# Mutating a minibinder against a Bacillota XRE-family regulator

The target is a Bacillota transcriptional regulator containing an XRE-family HTH domain.

Target sequence: MDTINIGKIISDKRKEKGITQEGLANYLGVSKPAVSKWESGQSYPDILLLPVLAAYFDISVDELIGYEPKMTKEDVRKLYHRLAAEFAKEPFDKVYGECEGYLKKYFSCWYLQYQIGLLYLNHCALAGSPDRNEKVLQRAVEVFESVEHSSDDVSLAKQAMQIKAYCYICQQKPAEAIEVLERLSEPVIQSEALLIKAYQLKGDKKKAIEYLQGYTCTSLNALLGTAADFFQLYADQPDRMDQYYDIYIKLIDIFEIEQLFSGGLYTIYLVAASVYVIQERNEKALDVLDRYVDLAKRNARKDFTLHGSRIFDSLDEYLKTIDVETLAPRSPEVIWRDIKNIVSDNPAFRPLEKEARFQKIKRSLQELLSQKDE

Starting binder sequence: MRRSSSFSLRLLFRSREGAGNLAKYNLRKNRELAESGKGDKKKALIFFAMAAEVFFIFNFFSF

Co-folded model of the target and the binder:
Amino acid sequence: MDTINIGKIISDKRKEKGITQEGLANYLGVSKPAVSKWESGQSYPDILLLPVLAAYFDISVDELIGYEPKMTKEDVRKLYHRLAAEFAKEPFDKVYGECEGYLKKYFSCWYLQYQIGLLYLNHCALAGSPDRNEKVLQRAVEVFESVEHSSDDVSLAKQAMQIKAYCYICQQKPAEAIEVLERLSEPVIQSEALLIKAYQLKGDKKKAIEYLQGYTCTSLNALLGTAADFFQLYADQPDRMDQYYDIYIKLIDIFEIEQLFSGGLYTIYLVAASVYVIQERNEKALDVLDRYVDLAKRNARKDFTLHGSRIFDSLDEYLKTIDVETLAPRSPEVIWRDIKNIVSDNPAFRPLEKEARFQKIKRSLQELLSQKDE
Amino acid sequence: MRRSSSFSLRLLFRSREGAGNLAKYNLRKNRELAESGKGDKKKALIFFAMAAEVFFIFNFFSF
Repeated sequence: MDTINIGKIISDKRKEKGITQEGLANYLGVSKPAVSKWESGQSYPDILLLPVLAAYFDISVDELIGYEPKMTKEDVRKLYHRLAAEFAKEPFDKVYGECEGYLKKYFSCWYLQYQIGLLYLNHCALAGSPDRNEKVLQRAVEVFESVEHSSDDVSLAKQAMQIKAYCYICQQKPAEAIEVLERLSEPVIQSEALLIKAYQLKGDKKKAIEYLQGYTCTSLNALLGTAADFFQLYADQPDRMDQYYDIYIKLIDIFEIEQLFSGGLYTIYLVAASVYVIQERNEKALDVLDRYVDLAKRNARKDFTLHGSRIFDSLDEYLKTIDVETLAPRSPEVIWRDIKNIVSDNPAFRPLEKEARFQKIKRSLQELLSQKDE
Repeated sequence: MRRSSSFSLRLLFRSREGAGNLAKYNLRKNRELAESGKGDKKKALIFFAMAAEVFFIFNFFSF
């Protein structure tokens, strides 16, 4: 049977407000000795004073009495999807207020806190103005800080640190992101690399090959993920930009990445084309955008499905082992619209607007999108 | 089942609408920085890349 610790909570909250026991007693219409006895645990406040105390301290009655409501992970997952749907349909402030209510009520349910932080990060753009968007994003940071510092689940705390760092990058606070990320400790060797060796020693060649191909594919994805960073960092060195672009194009061809996961190639081409525009090398930018359009055309009738390929012919078995979803988290209709709009409507390509080749590229993407809308 | 401690952009999203909204946030930052008329082109490009990454995420990716 848990002991109610209201006395410590009253004492802590009173001190936070900077008032004396006598000051609190006068506000409540009770004697100073009564407050003193409450704080020392010798007596409890009259039940009728609990709402007054909670309101005065701006906390819930549950928080005041130390009651810690819990939610199962499944209940949290269902709540997340309901609130996400509400953000799409209801006024932002209504749903935001509902989220704040859940944060207050389930103040020590760190998985719920984390998921509400994700809702804020993912929906802050709906708040109606840049200033309001930033306030919601900053609120998400505060929520992730609470999870980081208070969760006894080490994995959840580390995830909160990583998402907080992502929020700092979005806020253009690089020093804060660096401080958080450099504190994170990571193993030198990924467990998949050791599993390949362990399954070889065990004589299980089939499993060894599955983990080998999975780890190789994960490593390729990480390597391809650095392409945009190389292009950006070497944007002021055209010869080095060309060298890295050529390297990544060859990697894509050698490993037949298009057959494996073509979605990441759009990012590589978009950033490369943007860098060539910054360098005022419009013909090269248009050459890259032609590759972008050709990729979209070749994949127009395909699903956005993660699957094995000729080179990675055991990957499908590996994916079953790690229990991951193979579908993109976004609908095909939205993905295809974005493939067109990020080229047609983005400032990065504005210097190309007078180029006849660019107008042809935009028409090609619009025609492709019109075919998908049937 | 827990498989890796590596950061994954998949952790950011539990809904298709959420991924779209975060990509729009990054594109708005890209446009704001591009329109500033100062040497913010490098920052604009970072937010352009971040938006593109969000648009094209698969579960398999970890970086």

All structures and binding changes here are computed predictions, not measurements.

## R28->K, L33->V, L45->I and F56->Y

Q: Would these mutations be a step backward for the binder?

A: Yes, predicted binding worsens sharply, so the starting design remains the reference, the best so far. Binder F56, in helix 2, lies against target Y266, I335 and I339, where tyrosine's hydroxyl might be hard to bury. The mutant cannot be placed reliably, however, and no single mutation can be blamed.

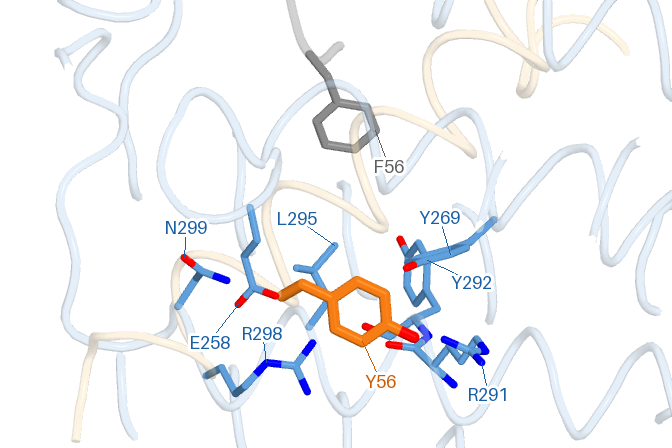
F56->Y overlaid on the reference pose, with the old side chain gray, the new one orange, and target residues including Y269 and Y292 blue. In every panel, a dashed line is a polar contact in that particular model; some don't hold up in repeat predictions, and the text doesn't count them.

## L11->E

Q: What would you expect from L11->E?

A: Expect weaker binding; the reference stays. Binder loop residue L11 rests on target Q159, whereas the mutant's pose is uncertain. A charged side chain may be a poor substitute for leucine's nonpolar surface here.

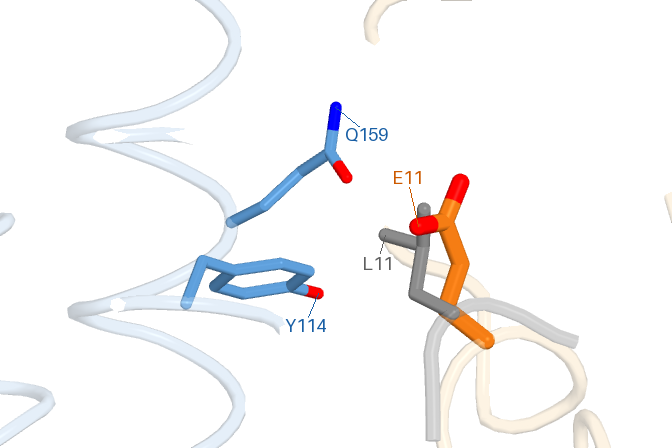
L11->E with target Y114 and Q159.

## S6->R, R10->F, R31->L and V54->F

Q: Is this mutant predicted to bind more tightly than the reference?

A: No, predicted binding is far weaker, and the mutant is dropped. Binder R31, in helix 1, hydrogen-bonds to the backbone of target D345, which leucine's side chain cannot do. The other replaced residues make only glancing contact. That bond may matter, but simultaneous mutations and an unresolved pose leave the cause open.

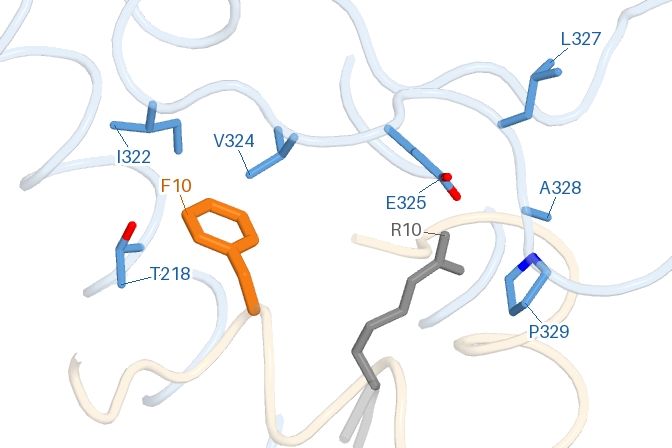
R10->F overlaid on the reference pose, with target V324, E325 and L327.

## L22->H

Q: How would you rate L22->H as a modification?

A: Most likely very harmful to predicted binding, so leucine stays. Binder L22, in helix 1, sits against target Y166, and the mutant has no dependable pose. Polar histidine probably suits that aromatic surface less well.

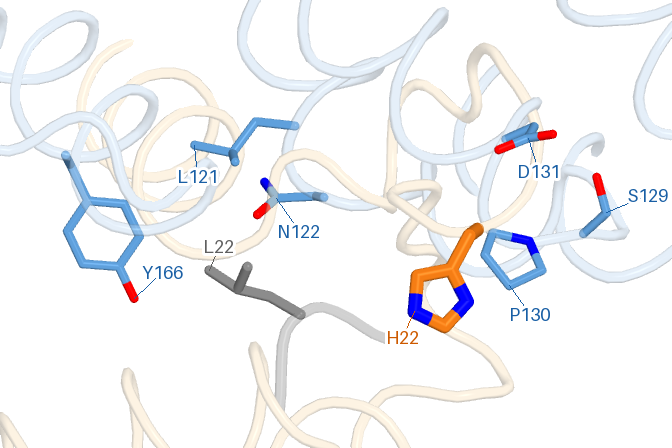
L22->H overlaid on the reference pose, with target L121, N122 and Y166.

## F55->L

Q: Should F55->L be considered a predicted gain of binding?

A: Yes, the computed gain is large, and this becomes the reference. In helix 2, binder F55 lay against target R330, D338 and I342. Leucine keeps the D338 contact and the backbone hydrogen bond to R330. Neighbouring binder F56 gains target L270, although binder R14 and L45 lose backbone hydrogen bonds. The smaller side chain may let the helix settle better.

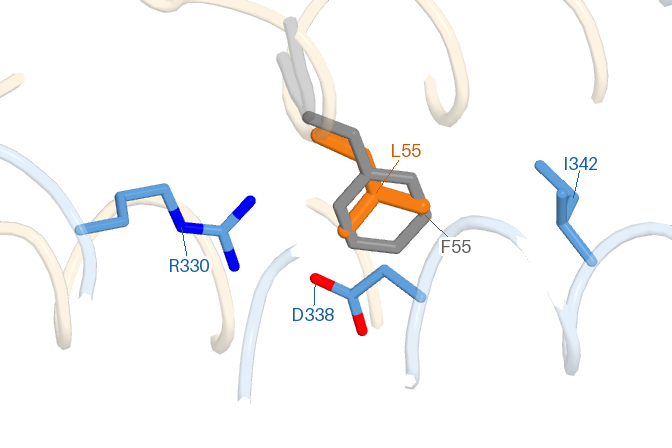
F55->L with target R330, D338 and I342.

## L12->I, R14->K, N30->G and R31->K

Q: How would you characterise their impact on the bound state?

A: The modelled complex is destabilised, so the set is dropped. Binder I12 keeps leucine's contacts and adds target L121, while binder K14 gains a hydrogen bond to target Q115. In helix 1, binder G30 and K31 lose hydrogen bonds to target N346 and the D345 backbone, respectively. Those losses, and glycine's tendency to loosen helices, are plausible but unseparated causes.

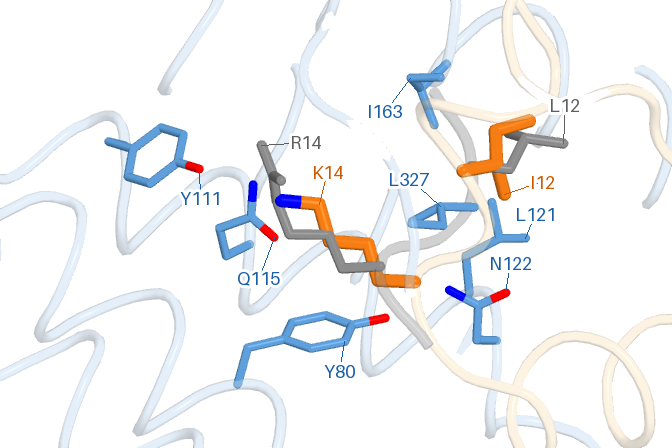
R14->K and L12->I with target Y80, Q115, L121 and N122.

## R3->N

Q: Would R3->N set the binder back?

A: No, the prediction is more like standing still, and the reference stays. Binder loop residue R3 hydrogen-bonds to the backbone of target D323, whereas asparagine only grazes target Q190 and E192. That bond appears dispensable.

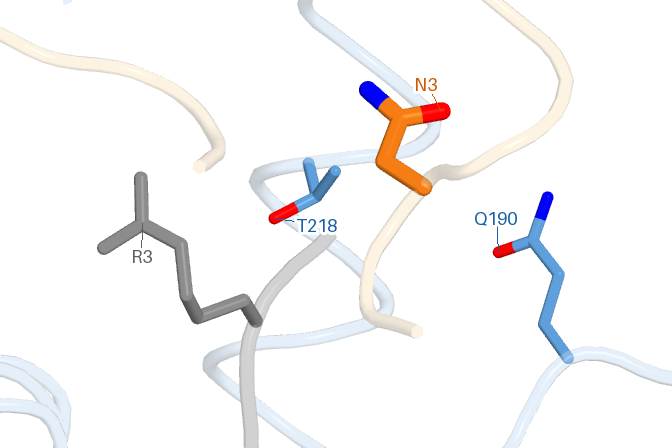
R3->N with target Q190 and T218, the old binder overlaid on the new pose.

## R16->H

Q: What would you expect if R16->H were applied?

A: Expect roughly unchanged binding; arginine stays. In helix 1, binder R16 lies along target A328, P329 and R330 and hydrogen-bonds to the P329 backbone. Histidine retains only R330, but a new salt bridge between binder R3 and target E192 may compensate.

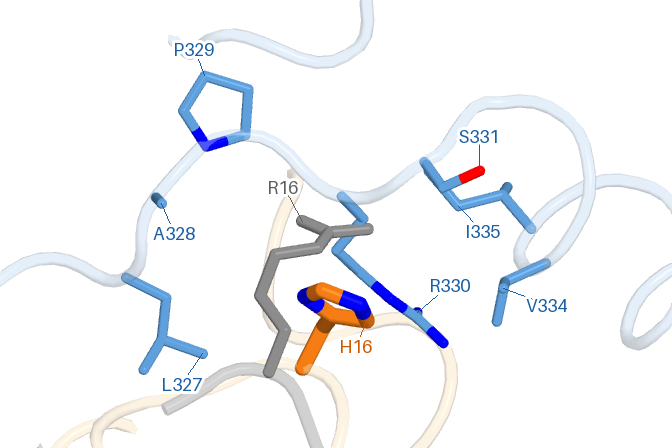
R16->H with target A328, P329 and R330.

## R16->Q

Q: Does R16->Q give tighter predicted binding than the reference?

A: No, predicted binding is essentially unchanged, and the reference holds. Glutamine trades arginine's hydrogen bond to target P329 for bonds to target S331. Together with the histidine result, this suggests a position tolerant of different polar side chains.

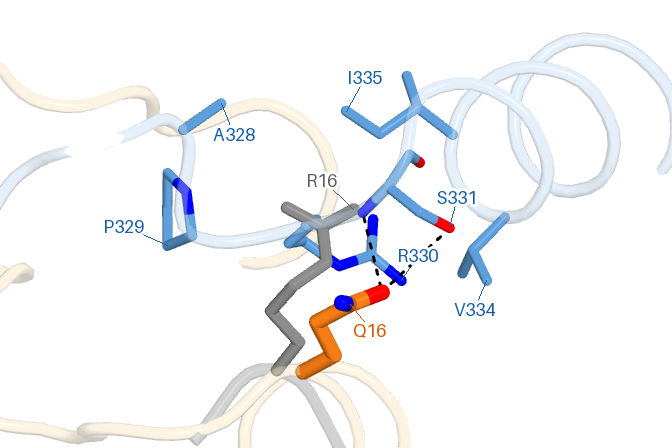
R16->Q with target P329, R330 and S331.

## F61->M

Q: How does F61->M rate as a modification?

A: Most likely neutral for predicted binding, and it is not kept. Binder loop residue F61 touches a patch including target T218, F261, L306 and L315, while methionine merely brushes target N221. The ring's packing seems unnecessary, or is offset by gains such as binder F7 meeting target Y166.

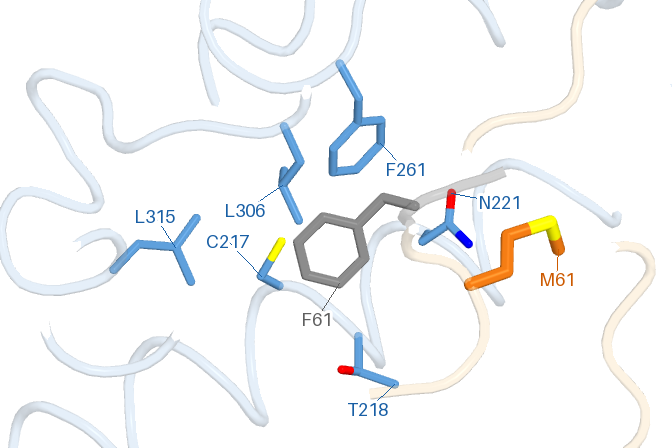
F61->M with target T218, N221, F261 and L306.

## G20->R

Q: Does G20->R count as a predicted gain of binding?

A: Yes, modelled binding improves, making this the reference. Binder G20, in helix 1, hardly reached target R330. Arginine rests on target V334 and forms a salt bridge with D338, so charge pairing probably helps. Binder F58 and N59 also gain hydrogen bonds to target loops, while binder R16 and L55 lose contacts with target R330.

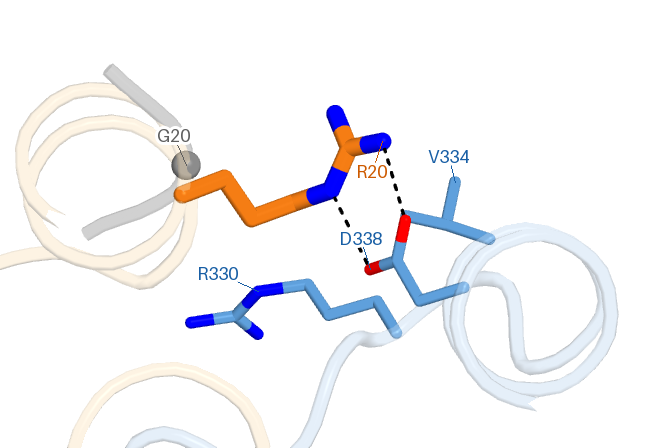
G20->R with target R330, V334 and D338.

## I46->F, A52->Y, F56->L and F60->V

Q: How do these mutations affect the bound state?

A: It is predicted to be greatly destabilised, and the reference stays. In helix 2, binder A52 sits against target T267, and binder F56 nestles among target Y266, L270, I339 and I342. Tyrosine might crowd the first site and leucine underfill the second, but neither is tested alone and no trustworthy pose emerges.

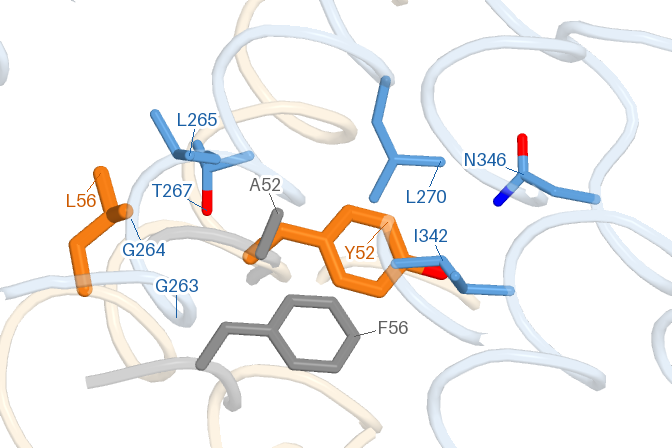
F56->L and A52->Y overlaid on the reference pose, with target T267, L270 and I342.

## S15->E

Q: Would S15->E be a step backward?

A: Yes, computed binding worsens, so serine stays. Binder loop residue S15 skims target L327, whereas glutamate settles against target Y80 and A84. Nearby binder L11, F13 and R14 lose their contacts with target Q159, L327 and Y80, respectively. The larger, charged residue may displace the loop, outweighing gains in helix 1.

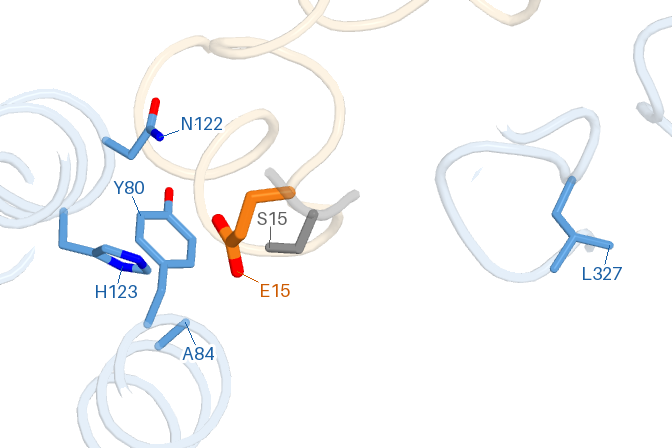
S15->E with target Y80, A84 and L327.

## L33->S

Q: What would you expect from L33->S?

A: Expect much weaker binding; leucine is retained. Binder L33, in helix 1, leans on target Q172. Serine makes no lasting contact, and binder K43 gains a hydrogen bond to target Q172. The contacts hardly explain so large a drop; leucine may also support the binder's own fold.

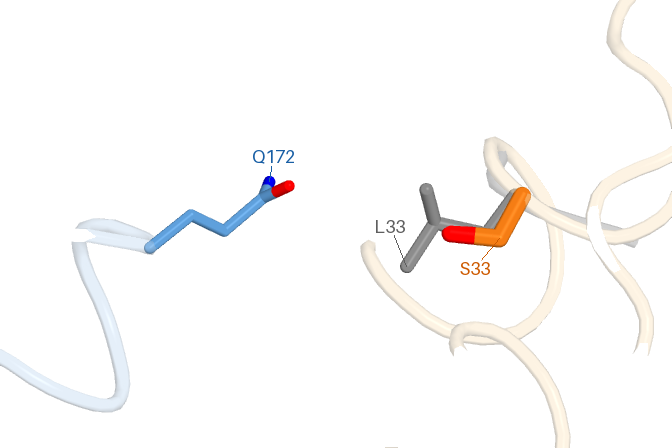
L33->S with target Q172.

## S6->R, L12->I, F13->V and F61->S

Q: Is this mutant predicted to bind more tightly than the reference?

A: Yes, predicted binding is tighter, and all four loop mutations are kept. Binder S61 exchanges packing around target L306, Y318 and I322 for hydrogen bonds to the side chain and backbone of target D323. Binder I12 swaps target I163 for L121, retaining Y166 and N122. Binder R6 loses serine's hydrogen bond to target N221, and binder V13 gives up target L327.

The new polar contacts may help, but no mutation can be credited alone. S6->R and L12->I also appeared in rejected sets, so a set's outcome need not apply to each member.

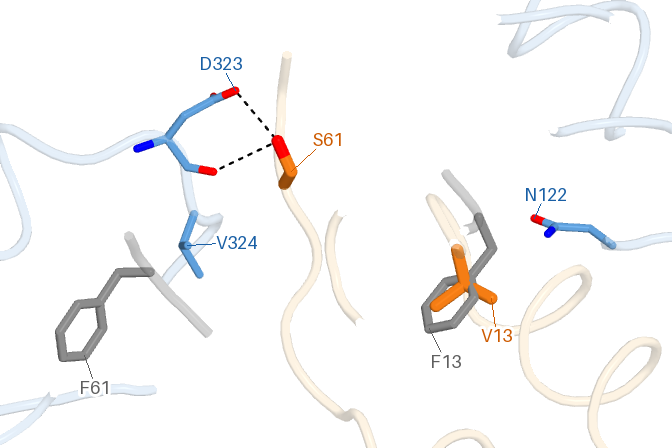
F61->S and F13->V with target N122, D323 and V324, the old binder overlaid on the new pose.

## What the predictions favor

The best design carries S6->R, L12->I, F13->V, G20->R, F55->L and F61->S. Its interface is confidently modelled, and its predicted binding is far better than the starting design's.

Final binder sequence: MRRSSRFSLRLIVRSREGARNLAKYNLRKNRELAESGKGDKKKALIFFAMAAEVLFIFNFSSF

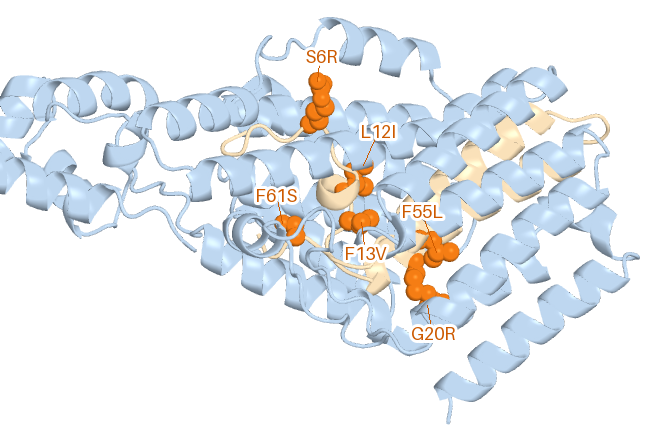
The final complex, with the target pale blue, the binder pale orange and side chains that differ from the start as orange spheres.

The predictions favor a hydrophobic face on helix 2, with binder F48 and F56 against target L270 and I342, and small binder A52 against target T267. The clearest single gains come from leucine over phenylalanine at binder position 55 and arginine at position 20, both beside target D338.

Nonpolar binder I12, L22 and M50 cover target Y166. Polar contacts complete the interface: binder Y25 and K29 meet target E134, binder N30 and R31 meet target N346 and D345, and the binder's tail hydrogen-bonds along target D323, E325 and L327. Binder positions 3, 16 and 61 appear tolerant of change.

In the binder, the predictions argue against glutamate at positions 11 and 15, histidine at 22 and serine at 33. More tentatively, since the evidence comes from combined mutations, they discourage enlarging A52 or replacing N30, R31 or F56.